The target was a protein-tyrosine-phosphatase from Gemmatimonadota.

Target sequence: MPSSRLHARRRRSAQIRLGSVTPRSILFVCHGNICRSPFAAAALLRSCPPDIASGVKVASAGFIGPDRSAPPNALVAASKFGVDLSTHRSALVTSESLRAADLVVVMSEQQAHNIRARVNASTFVLVLGDLDPKPVNRRTILDPWGQPDAAFDESYDRIDRCVRELVRIISGTH

Starting minibinder sequence: MRLKFTNEFDPPQEFEVKSIRPVEMPFEPDYTYYKAKVKDVDSGDEYIVIIPVKNKDPKKIYAHPMGDEGSFAYKVEIL

Every structure and outcome described here is a computed prediction, and none was checked by experiment.

## Design 1: E28T

E28T ranked worse than the starting sequence, which remained the baseline, meaning the best design so far. The binder's loop residue Glu28 had formed a salt bridge with the target's Arg68 and rested against its Trp145. With threonine there, the binder could not be placed reliably. Threonine is short and uncharged, so loss of the salt bridge was a likely cause.

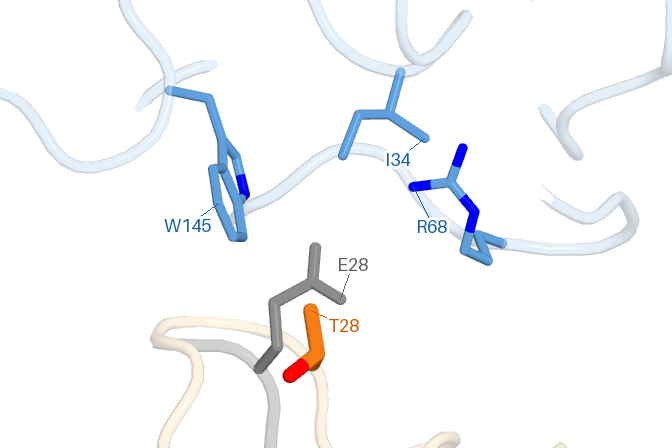
E28T near the target's Ile34, Arg68 and Trp145, with the old side chain gray, the new one orange and target residues blue. Dashes in these pictures mark polar contacts in a single prediction; the discussion ignores those that don't recur across predictions.

## Design 2: E28I and D68Y

Together, E28I and D68Y underperformed in silico and were dropped. Isoleucine, like threonine, could not pair with the target's Arg68. In another binder loop, bulky tyrosine replaced Asp68, which had hydrogen-bonded to the target's Gln110. The binding arrangement was again uncertain, and either change could have been responsible.

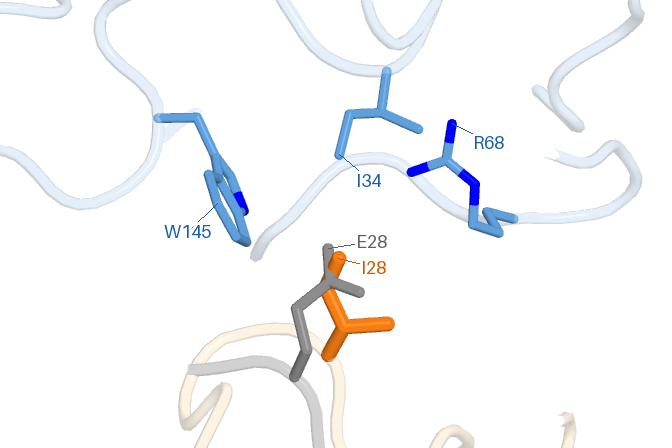
E28I beside the target's Ile34, Arg68 and Trp145.

## Design 3: F27D

F27D left predicted affinity about the same, and the baseline stayed. The binder's loop residue Phe27 had leaned on the target's Gly146, whereas aspartate only grazed Trp145 and Gly146. Since a small acid could stand in for the ring, that contact probably contributed little.

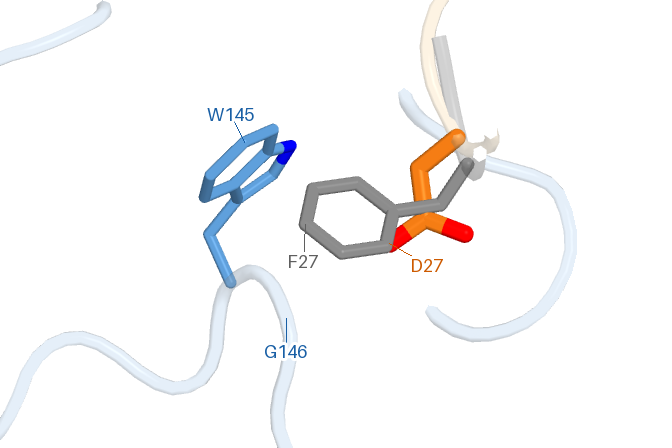
F27D next to the target's Trp145 and Gly146.

## Design 4: F27Y and H64W

The pair F27Y and H64W was predicted to stabilize the complex and became the baseline. The binder's Tyr27 left the target's Gly146 for Pro71 and Pro72, whose rings are good partners for an aromatic side chain. In a separate loop, the binder's His64 had touched the target's Ile64, and the larger tryptophan covered Gly65 as well.

Elsewhere, the binder's Phe9 reached the target's Val93 and its Tyr31 hydrogen-bonded to the backbone of the target's Asp67, while its Tyr62 lost touch with Gly65. Broader packing plausibly helped, but neither change was tested alone.

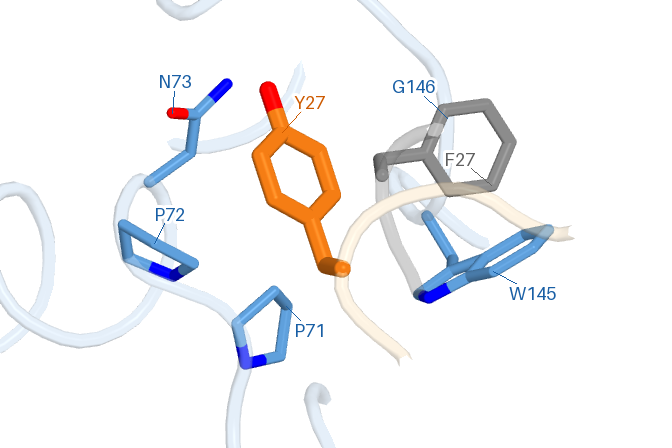
F27Y among the target's Pro71, Pro72, Asn73, Trp145 and Gly146.

## Design 5: D68E and F72M

Predicted affinity decreased with D68E and F72M, so neither was kept. The binder's Phe72, in a loop, had nestled among the target's Phe63, Val93, Ile115 and Arg118. Methionine retained only Phe63 and Val93, suggesting that a flexible chain filled this largely hydrophobic site less well than a ring. The binder's Glu68 merely brushed the target's His31 and lacked the hydrogen bond to Gln110, so it may have shared the cost. The binder's Phe9 also lost the target's Val93.

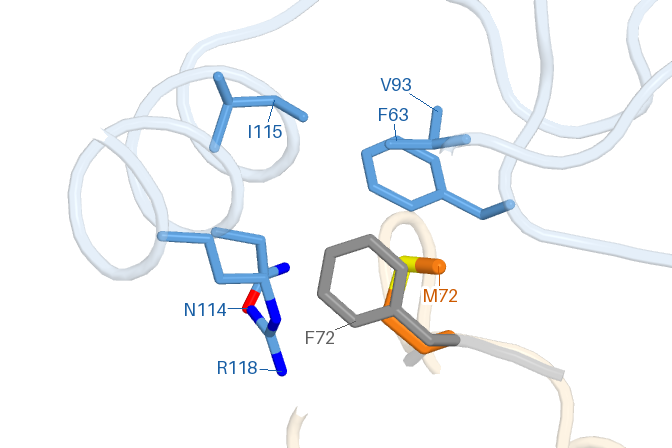
F72M with the target's Phe63, Val93, Asn114, Ile115 and Arg118.

## Design 6: W64L and D68Q

W64L with D68Q ranked about level with the baseline and was not adopted. The binder's Leu64 held on to the target's Ile64 but not Gly65, and its Gln68 found no lasting partner. The binder's Tyr31 and Tyr33 lost their hydrogen bonds to the target, and Phe9 lost Val93.

New contacts may have compensated: the binder's Pro26 met the target's Gly146, and its Asp30 lay against Arg68 and hydrogen-bonded to the Ser69 backbone. Neither the tryptophan nor the bond to the target's Gln110 appeared indispensable.

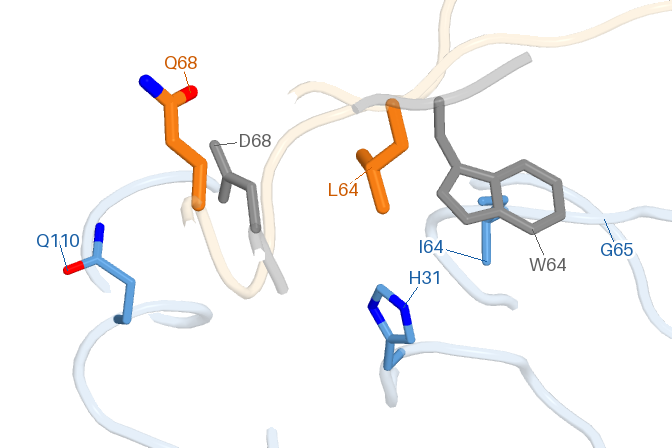
W64L and D68Q near the target's His31, Ile64, Gly65 and Gln110.

## Design 7: F9K and W64V

Combining F9K and W64V was predicted to destabilize the complex severely, and both were discarded. The binder's loop residue Phe9 had sat against the target's Val93, Thr94, Ser95, Leu98 and Arg118. Lysine would bring a positive charge to that partly nonpolar patch, next to an arginine, while valine offered the target's Ile64 and Gly65 much less surface than tryptophan. No dependable placement emerged. Leucine's tolerance at binder position 64 made F9K the likelier cause, though this was not isolated.

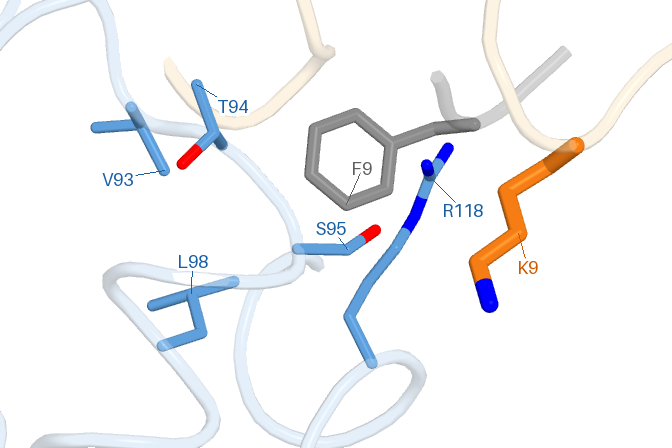
F9K beside the target's Val93, Thr94, Ser95, Leu98 and Arg118.

## Design 8: E8S and F72D

E8S and F72D ranked far worse and were set aside. The binder's loop residue Glu8 had touched the target's Thr94 and hydrogen-bonded to Ser95, including its backbone, and serine may have been too short to do the same. Aspartate at binder position 72 would put a charge among the target's Phe63, Val93 and Ile115, where shedding its water would be costly. Both explanations were tentative, because the pose was unresolved.

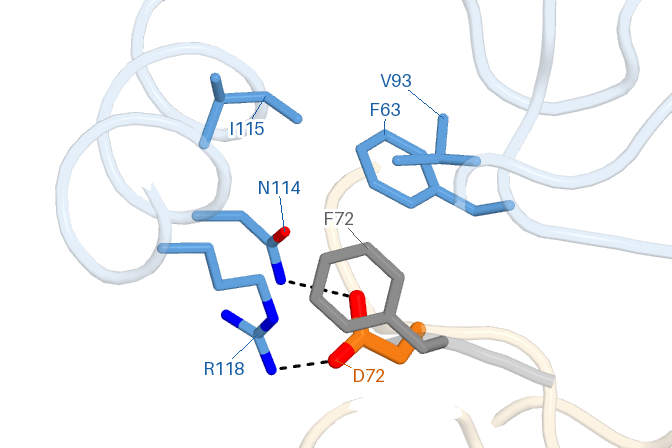
F72D amid the target's Phe63, Val93, Asn114, Ile115 and Arg118.

## Design 9: Y27D and W64E

With Y27D and W64E, predicted affinity decreased sharply, and the baseline held. The binder's Asp27 gave up the target's Pro71 and Pro72 and gained nothing stable. Its Glu64 still touched the target's Ile64 and formed a salt bridge with Arg68. However, the binder's Glu28 and Tyr33 both lost their bonds to that arginine, and Tyr31 lost its bond to the target's Asp67. The new acid may have drawn the arginine away from its partners, a reminder that a new salt bridge need not be a net gain.

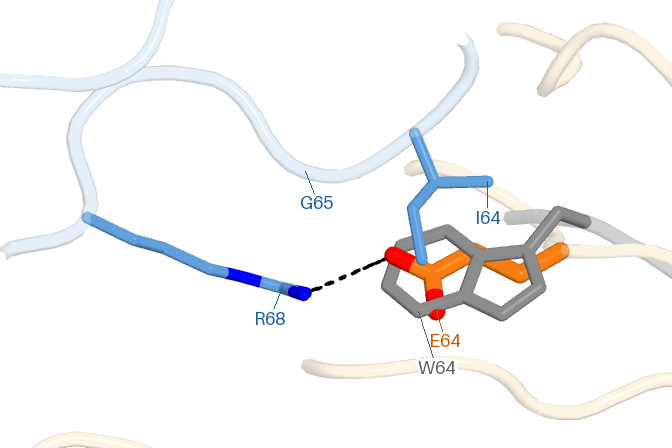
W64E near the target's Ile64, Gly65 and Arg68.

## Design 10: Y27I and Y62W

The design carrying Y27I and Y62W underperformed in silico and went no further. The binder's Ile27 lay against the target's Trp145 instead of Pro71 and Pro72. In the loop at binder position 62, tryptophan kept tyrosine's contacts with the target's Pro66 and Leu92 and added Gly65. Little was visibly lost, so the contacts did not clearly explain the decline.

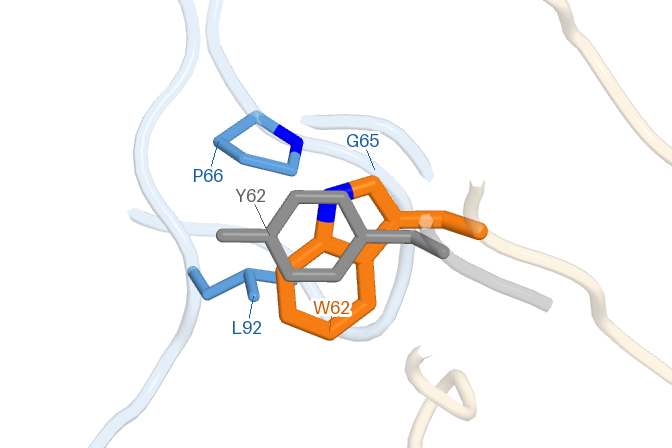
Y62W against the target's Gly65, Pro66 and Leu92.

## Design 11: M25E and D30Y

M25E and D30Y, both in loop positions, outperformed the baseline in silico and were carried forward. The binder's Met25 had touched the target's Trp145, while glutamate made no persistent contact. At binder position 30 the reverse happened: aspartate had lacked a steady partner, but tyrosine lay along the target's Arg68 and Ser69 and hydrogen-bonded to the serine. A ring with a hydroxyl suits such a polar surface, making Tyr30 the more plausible contributor, although it was never tested alone.

The binder's Lys54 also settled against the target's Asp67 and moved clear of the like-charged Arg89. Hydrogen bonds from the binder's Tyr31 and Tyr33 were lost.

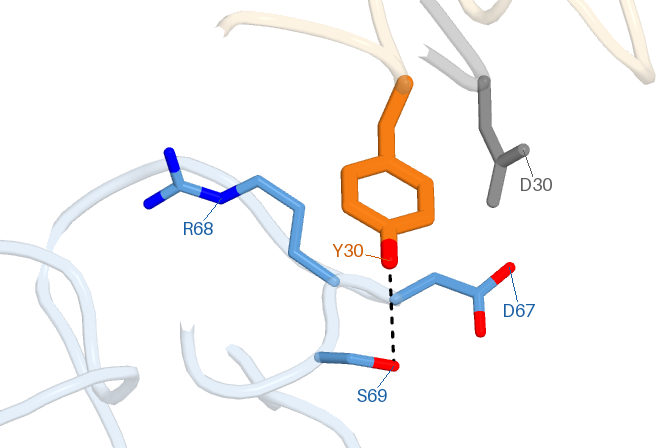
D30Y alongside the target's Asp67, Arg68 and Ser69.

## Design 12: E28D

Predicted affinity increased with E28D alone, giving a new baseline. The binder's Asp28 kept the salt bridge to the target's Arg68 with a side chain one carbon shorter. The binder's Tyr31 gained contact with the target's Gly65, though Lys54 came near the target's Arg89 again. Given the threonine and isoleucine results, negative charge seemed to matter here, and the shorter acid may have held the pairing with less flexibility.

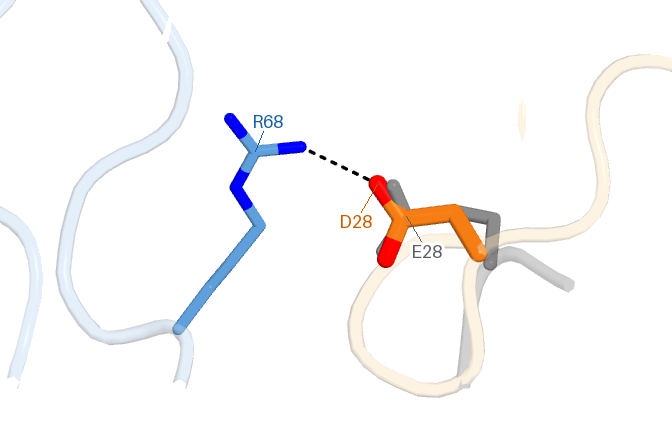
E28D facing the target's Arg68.

## Design 13: G67K and D68N

G67K plus D68N was predicted to destabilize the complex substantially and was rejected. In this baseline, the backbone of the binder's Gly67 hydrogen-bonded to the target's His31, and the binder's Asp68 now formed a salt bridge with Arg36 and a hydrogen bond with Gln111. Lysine made no stable contact, and asparagine only skimmed His31. The binder's Tyr31, Lys54 and Trp64 also lost contacts.

Losing glycine's flexibility and making the loop more positive near the target's Arg36 could both have hurt. Neutral glutamine had been tolerated at binder position 68, but before that salt bridge appeared.

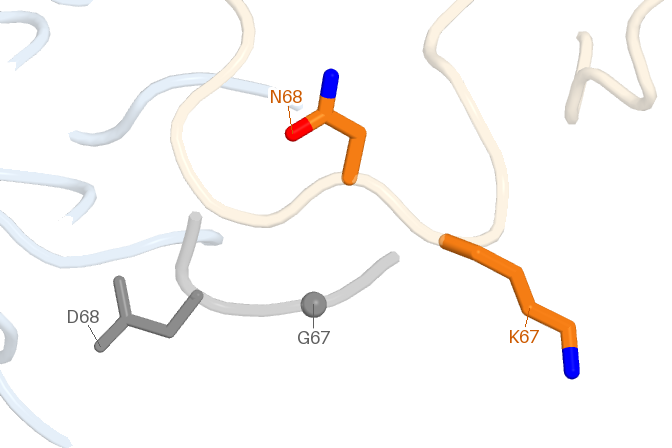
D68N and G67K, with the old binder laid onto the new pose and no target residue close enough to draw.

## Design 14: D10F and E24K

D10F and E24K ranked much worse, leaving the baseline in place. The binder's loop residue Asp10 had formed a salt bridge with the target's Arg118, whereas phenylalanine could only lie against it. Binder position 24 had no regular target contact as either glutamate or lysine. The binder's Phe9 lost the target's Val93, and its Trp64 traded Gly65 and Pro66 for His31. The missing salt bridge was the most direct explanation, although the charge reversal could have acted indirectly.

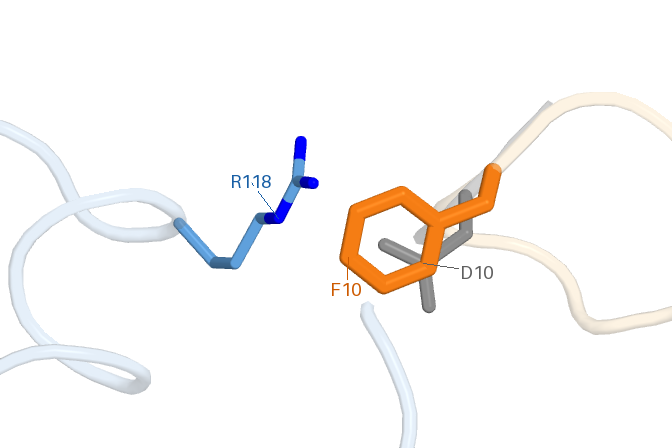
D10F beside the target's Arg118.

## Design 15: F15V and Y27D

Predicted affinity decreased steeply with F15V and Y27D, and neither was retained. Binder position 15, in the second strand, had no consistent target contact before or after. The binder's Tyr27 by now only grazed the target's Trp145, and aspartate touched Pro72 instead. The binder's Tyr31 shifted from the target's Gly65 to Pro66, and its Lys54 lost packing and a backbone hydrogen bond with Asp67.

These shifts did not readily explain so large a drop. Aspartate at position 27 had been harmless in design 3, so valine may have disturbed the binder's own fold, or the acid may have suited this later baseline less well.

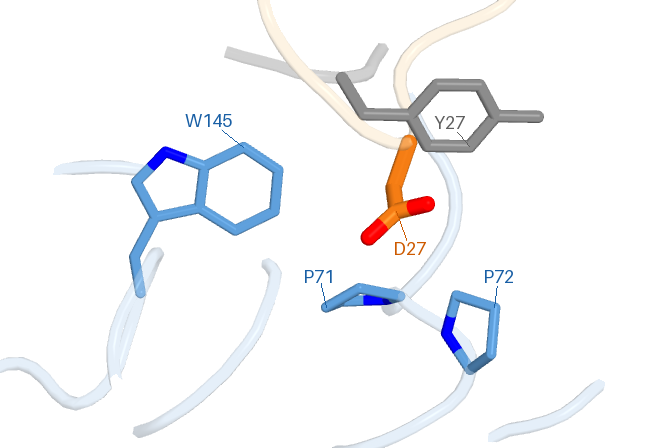
Y27D near the target's Pro71, Pro72 and Trp145, with the old binder laid onto the new pose.

## The final design

Design 12 was the best overall, carrying M25E, F27Y, E28D, D30Y and H64W. It ranked far better than the start, and its interface was predicted with confidence.

Final sequence: MRLKFTNEFDPPQEFEVKSIRPVEEPYDPYYTYYKAKVKDVDSGDEYIVIIPVKNKDPKKIYAWPMGDEGSFAYKVEIL

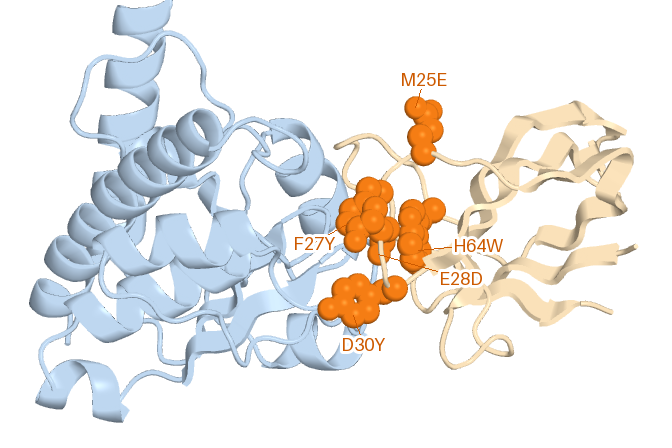
The whole final complex, with the target pale blue, the binder pale orange and side chains that differ from the start as orange spheres.

## What this target wants

The predictions favored aromatic rings on the target's nonpolar patches: the binder's Phe9 against Val93 and Leu98, and its Phe72 against Phe63, Val93 and Ile115. Along the target's loop from Ile64 to Ser69, they favored the binder's Tyr30, Tyr31, Tyr62 and Trp64, although leucine was tolerated at position 64.

They also favored short acids facing arginines, with the binder's Asp10, Asp28 and Asp68 paired with the target's Arg118, Arg68 and Arg36, respectively. Only position 28 had single changes to support this. The binder's Glu8 and Lys54 added polar links to the target's Ser95 and Asp67, while the backbone of binder residues Gly67, Glu69, Gly70 and Ala73 hydrogen-bonded to His31, Asn114 or Phe63 on the target.

The computed rankings argued against charges at binder positions 9, 64 and 72, removal of the acids at 10 and 28, and replacement of Gly67 and Asp68 together. Most of these warnings came from paired changes, so they applied more firmly to the combinations than to any one residue.